The surface this nanobody covered on its target, a Rieske domain-containing protein, was made of short strands and the loops between them. At one side, a loop rich in charged residues ran into a group of aromatic side chains. Strands of mixed polar and nonpolar character crossed the middle, and loops bearing histidines and prolines lay beyond them.

The target sequence: MVRQRRKHPVGRLSEFPPGTHRVVRVGRREIGVFNIRGTLYALPNLCPHQTGPLCEGKTTTGTLVAREENDWKFEWAYEGEIVSCPWHGLEYHIPTGKCLAFPEITLRRYEVVVEDGVVKVIL

The starting nanobody: QVQLVESGGGLVQAGGSLRLSCTASGRSEYPRSEAWFRQAPGKERDRVSAIDPFVVKTWYHDSVKGRFTISRDNAKNTVYLQMNSLKPEDTAVYYCAAVFQPLPFRAQPKLYWGQGTQVTVSS

All structures and effects on binding described here were computed rather than measured, and they may be mistaken. Residues are numbered sequentially along each chain, without an antibody numbering scheme.

In the starting model, the binder's CDR1 reached the target's H49 through Y30, and its T63 and E91 through R32. CDR2 lay along the charged loop and the target's W72 and Y78, while framework and CDR3 residues gathered around the target's F74 and W76. Each round made one replacement in the template, meaning the best design up to that point, and was compared with it.

## Round 1: position 110

The predicted effect of K110V, in CDR3, was strongly negative. The lysine had only grazed the target's L64, yet with valine the complex could no longer be modelled with confidence. So faint a contact does not explain the result. Valine, which branches close to the backbone, may have suited the shape of the loop poorly.

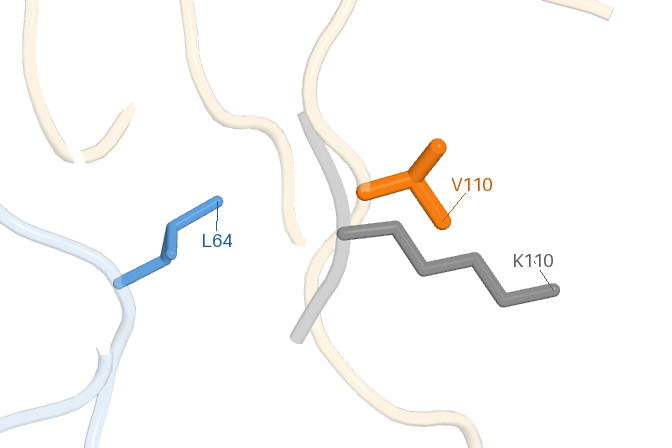
K110V beside the target's L64, with the old side chain in gray, the new one in orange and target residues in blue. Throughout, dashed lines are the polar contacts of just the one model drawn; only those that persist from model to model count as bonds in the text.

## Round 2: position 109

P109W made a far poorer predicted binder. This CDR3 proline had rested against the target's T63 and W76, and the tryptophan variant found no reliable placement. Proline is compact and restricts the backbone, so the replacement probably both loosened the loop and brought in more bulk than the site could hold.

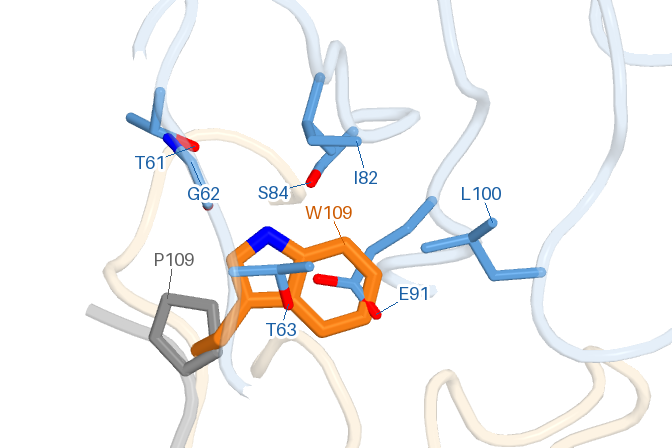
P109W laid onto the earlier design's pose, among target residues including T63, I82, S84 and E91.

## Round 3: position 57

With K57I, in CDR2, predicted affinity decreased sharply. The lysine had done two jobs, forming a salt bridge with the target's E68 and lying against its W72. Isoleucine could offer a nonpolar surface to the tryptophan but nothing to the glutamate. That may be why the variant's position on the target became uncertain.

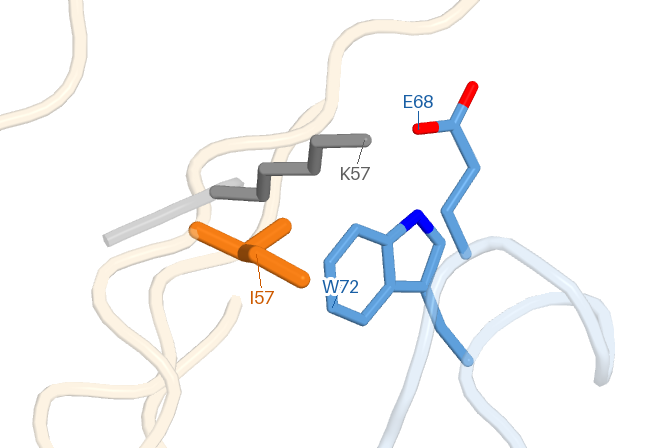
K57I with the target's E68 and W72.

## Round 4: position 99

V99M came out far behind in the prediction. The valine, at the base of CDR3, had nestled against the target's L64 and F74, and no dependable binding arrangement emerged with methionine. Both side chains are hydrophobic, so the likely difficulty was shape: a longer, flexible chain in a space fitted to a short, branched one.

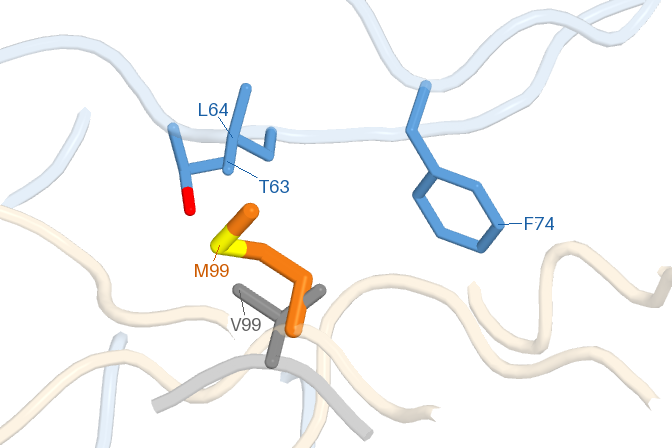
V99M laid onto the earlier design's pose, with the target's T63, L64 and F74.

## Round 5: position 51

I51V was predicted to be beneficial. Isoleucine and valine alike made only marginal contact with the target's A66 and W72 from this CDR2 position, and the visible changes were in CDR1. The binder's E29 settled against the target's A101 and F102, while its Y30 gained a backbone-to-backbone hydrogen bond with A101 and left the target's L90.

Removing one methyl group may have let the loops settle differently, although the local contacts do not establish a cause. The I51V design became the template.

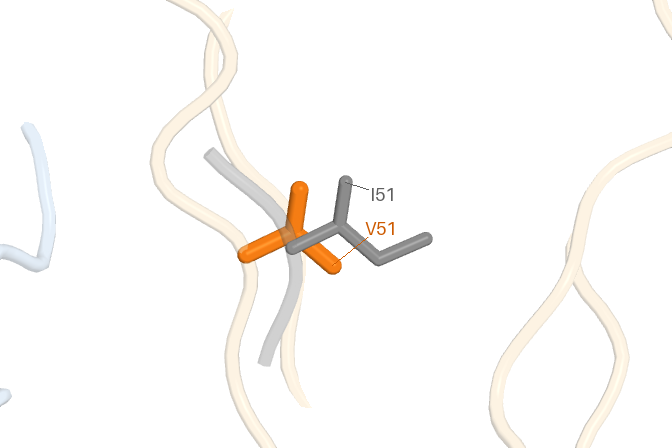
I51V with the old binder laid onto the new pose, and no target residue close enough to be drawn.

## Round 6: position 111

L111Y was predicted to be highly deleterious. The CDR3 leucine had been one of the side chains surrounding the target's F74, and with tyrosine the model gave no trustworthy complex. An aromatic partner can suit a phenylalanine, but here a rigid ring with a polar hydroxyl probably fitted badly among its neighbours.

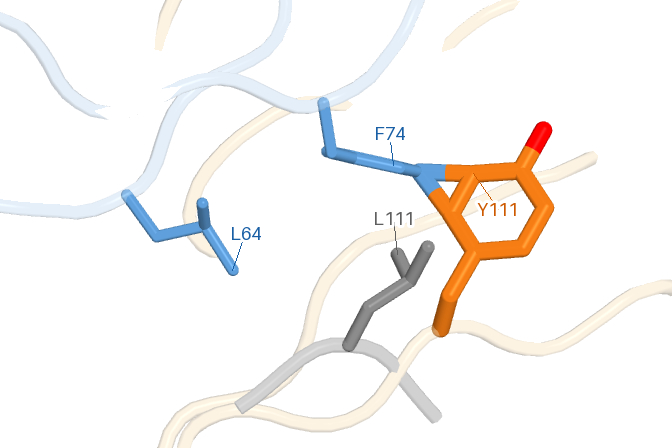
L111Y with the target's L64 and F74.

## Round 7: position 59

Predicted affinity fell steeply with W59V. The binder's tryptophan, in CDR2, had lain against the target's W72, and the valine variant had no well-defined binding position. Valine preserves hydrophobic character but has much less reach and area, which suggests that the broad face of the ring was what mattered.

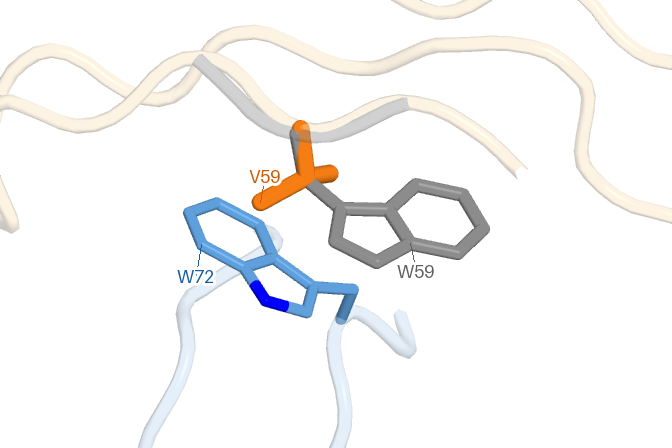
W59V laid onto the earlier design's pose, with the target's W72.

## Round 8: position 99

V99L had a large negative predicted effect. As with methionine, the valine's fit against the target's L64 and F74 gave way to a complex that could not be placed reliably. Leucine adds just one carbon and moves the branch outward. Together, the two replacements suggested that this site had little room for anything longer than valine.

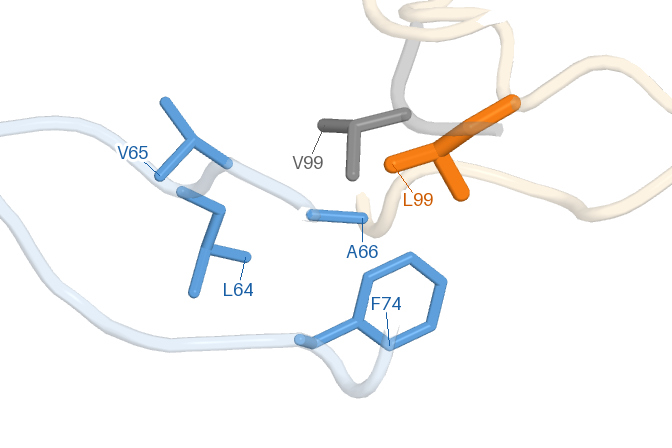
V99L with the target's L64, V65, A66 and F74.

## Round 9: position 53

P53R finished well behind the template in the prediction, by a large margin. The CDR2 proline had only brushed the target's V65, whereas arginine reached A101 and P103 and hydrogen-bonded to the backbone of A101. The binder shifted as well. Its R32 gained contacts with the target's L64 and A101, but the CDR1 contacts acquired in round 5 disappeared.

New contacts at the replaced residue were therefore no guarantee of improvement. Losing the proline's hold on the loop, or making room for the long side chain, may have cost more than they returned.

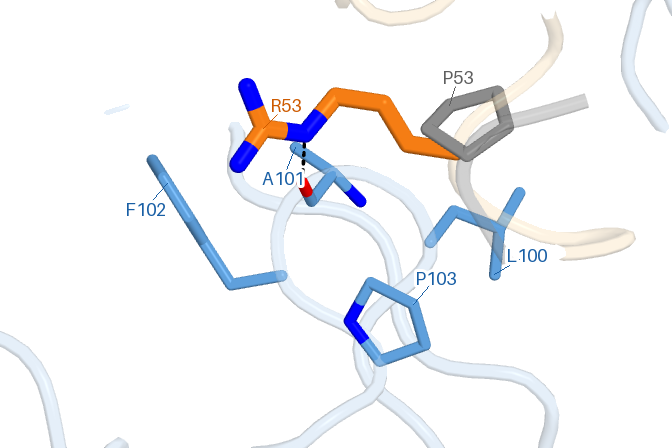
P53R with the old binder laid onto the new pose, beside the target's L100, A101, F102 and P103.

## Round 10: position 52

The D52W variant was a much poorer predicted binder. In the template, this CDR2 aspartate sat among the target's R67, W72 and Y78 and formed a hydrogen bond with Y78. Tryptophan left the docking unresolved, plausibly because a large ring could not occupy a small, partly polar space already lined with bulky side chains.

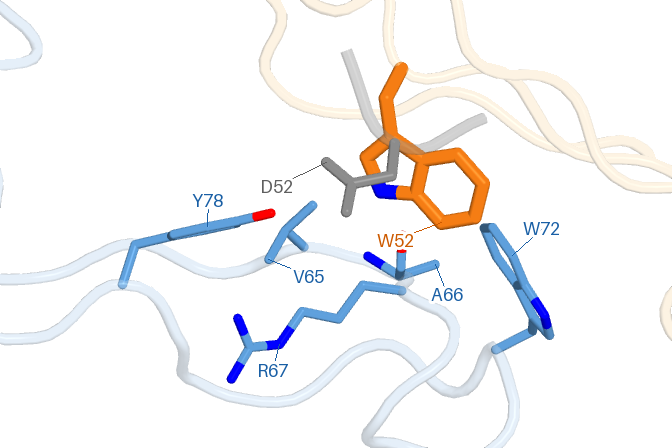
D52W laid onto the earlier design's pose, with target residues including R67, W72 and Y78.

## Round 11: position 52

D52Q decreased predicted affinity. Glutamine stayed against the target's R67 and W72 but lost touch with Y78, hydrogen bond included. Small gains elsewhere, such as the binder's P53 meeting the target's V65, came with the loss of the round 5 contacts in CDR1.

The aspartate had been close to the like-charged E69 of the target in the starting model, so a neutral residue might have seemed attractive. Both replacements were larger and uncharged, however, and either size or charge could account for the preference for aspartate.

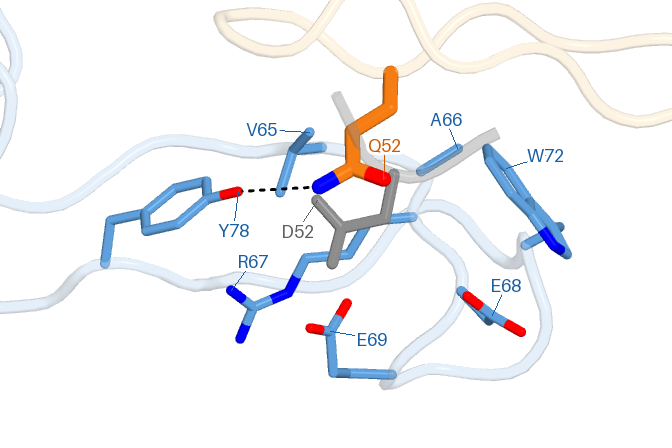
D52Q with target residues including R67, E69, W72 and Y78.

## Round 12: position 28

S28G was predicted to be neutral. The CDR1 serine had skimmed the target's F102, and glycine made similarly slight contact with H88. The binder's Y30 gained a hydrogen bond to the target's H49 and a contact with L90, while the round 5 contacts with A101 and F102 went. CDR1 seemed to have alternative arrangements of similar value, and the template kept its serine.

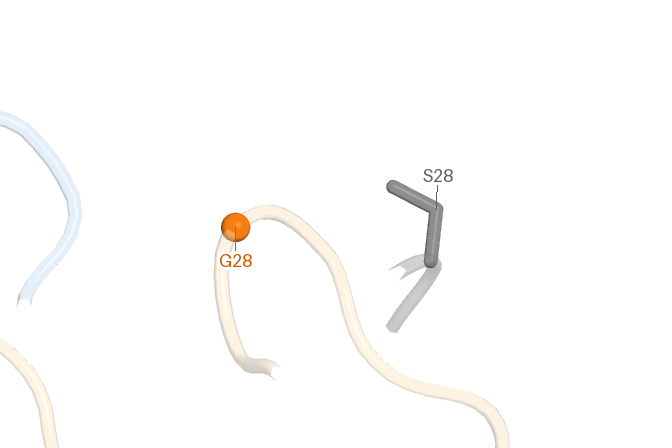
S28G with the old binder laid onto the new pose, and no target residue near enough to appear.

## Round 13: position 57

For K57H, the predicted effect was negative. Histidine kept the contact with the target's W72 but formed no salt bridge with E68, and CDR1 lost contacts with the target's A101 and P103. Histidine is shorter than lysine and mostly uncharged at neutral pH. The setback was smaller than with isoleucine, but both results pointed to the value of a positive charge that could reach E68.

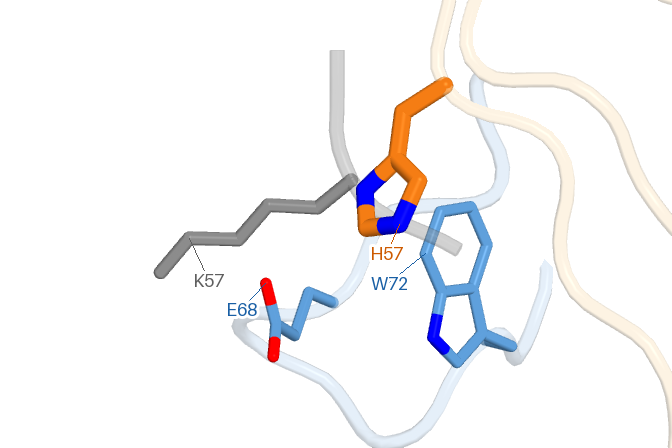
K57H with the target's E68 and W72.

## Round 14: position 105

F105D came out behind in the prediction. The CDR3 phenylalanine had leaned on the target's H88 and G89, while aspartate made no lasting contact with the target, and the round 5 contacts in CDR1 were lost again. A short, charged side chain probably favoured water over this patch, leaving the lost packing unreplaced.

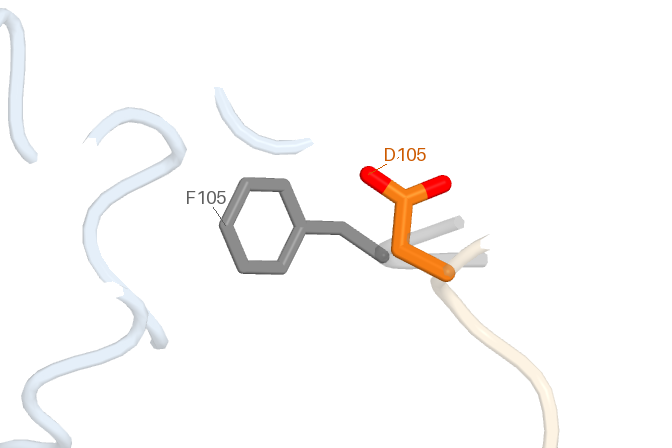
F105D with the old binder laid onto the new pose, and no target residue within drawing range.

## Round 15: position 105

Predicted affinity increased with F105L. Where phenylalanine had met the target's H88 and G89, leucine lay against S84 and P86. The binder's Y30 also engaged the target's L90 and H49, hydrogen-bonding to the latter. Read alongside the aspartate result, this suggested that the position needed a nonpolar side chain, with leucine fitting better than a flat ring.

The round 5 contacts in CDR1 vanished here too, so their loss alone could not explain the earlier setbacks. F105L was carried forward, making the template I51V/F105L.

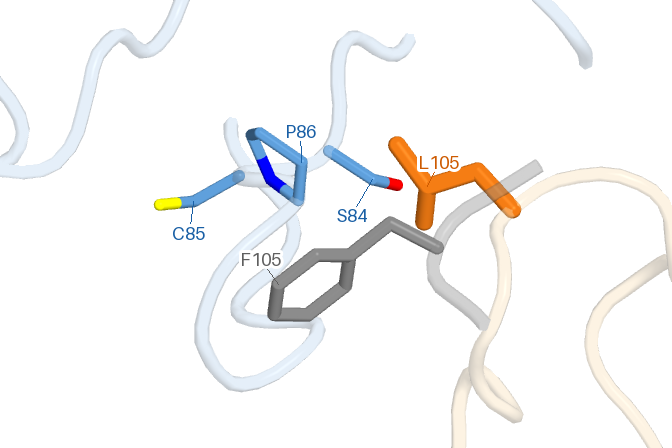
F105L with the old binder laid onto the new pose, beside the target's S84, C85 and P86.

## Round 16: position 53

P53I was predicted to be deleterious. In this template the proline touched the target's L100. Isoleucine kept that contact and added a backbone hydrogen bond to the target's K98, but the binder's neighbouring F54 lost its own bond to K98 and its contact with T63. Like the arginine result, this was consistent with a compact proline holding CDR2 in a useful shape.

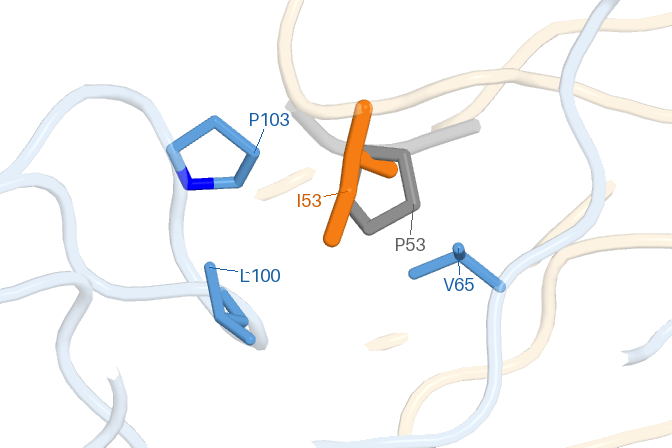
P53I with the target's V65, L100 and P103.

## Round 17: position 54

F54Q brought a large decrease in predicted affinity. This CDR2 phenylalanine had filled a site lined by the target's T63, V65, Y78, I82, H93 and L100, with its backbone hydrogen-bonded to K98. Glutamine exchanged all of that for hydrogen bonds to the target's H93 and T96. Polar contacts apparently could not compensate for removing a ring from a largely nonpolar pocket.

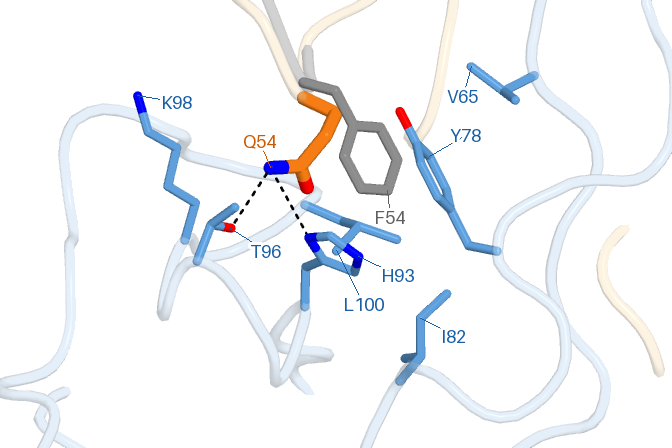
F54Q with target residues including V65, Y78, I82, H93, T96 and L100.

## Round 18: position 32

R32Y gave a poorer predicted binder. Like the CDR1 arginine, tyrosine hydrogen-bonded to the target's T63 and the backbone of L64, and it touched L100. It lost the salt bridge with E91 and the contact with A101, however. The binder shifted, and its Y30 left the target's H49 and L90 for A101 and P103. Since the hydrogen bonds survived, the missing charge was a likely cause, though the shift may have contributed.

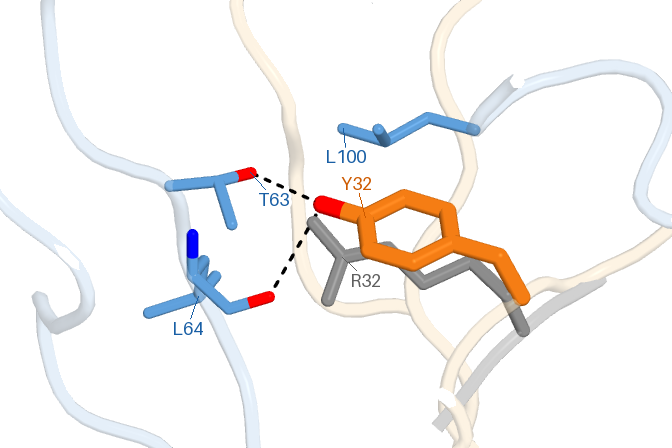
R32Y with the old binder laid onto the new pose, beside the target's T63, L64 and L100.

## The resulting design

The best design overall was I51V/F105L. It came out far ahead of the starting nanobody in the prediction, although confidence in its modelled interface was only moderate.

Its sequence: QVQLVESGGGLVQAGGSLRLSCTASGRSEYPRSEAWFRQAPGKERDRVSAVDPFVVKTWYHDSVKGRFTISRDNAKNTVYLQMNSLKPEDTAVYYCAAVFQPLPLRAQPKLYWGQGTQVTVSS

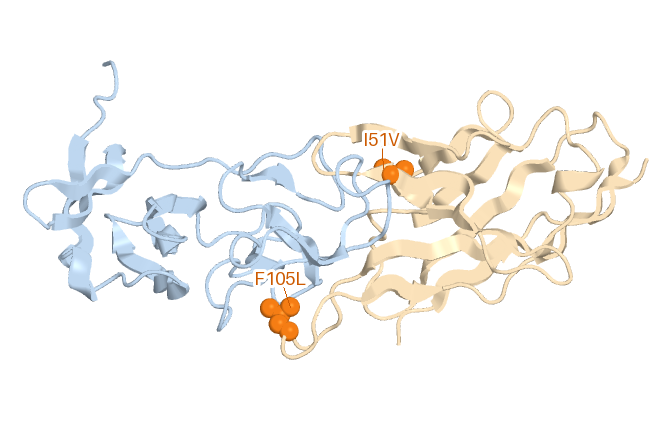
The whole final complex, with the target in pale blue, the binder in pale orange and the side chains that differ from the start as orange spheres.

## What this target wants

The predictions favoured closely fitted nonpolar contacts supported by specific charge pairs. On the binder, that meant an aromatic ring at 54 for the pocket around the target's V65, Y78 and I82, and a broad tryptophan at 59 against the target's W72. Around the target's F74 and W76, the binder's V99, L111 and P109 were preferred to every larger residue tried. Leucine at binder position 105 suited the target's S84 and P86. Long, positive side chains were favoured at 32 and 57, where they reached the target's E91 and E68.

The binder's CDR2 did best in the predictions with valine at 51, aspartate at 52 and proline at 53, and its CDR3 with lysine at 110, even though positions 51 and 110 had little direct contact. Position 28 tolerated glycine. The binder's Y30, F37, R47, Q101, L103 and Q108 also met the target, but were never varied.

The predictions argued against adding bulk at snug sites, removing the charges that paired with the target's glutamates, and putting polar side chains in place of nonpolar packing. The two replacements that improved predicted binding each made a hydrophobic side chain a little smaller while keeping it hydrophobic.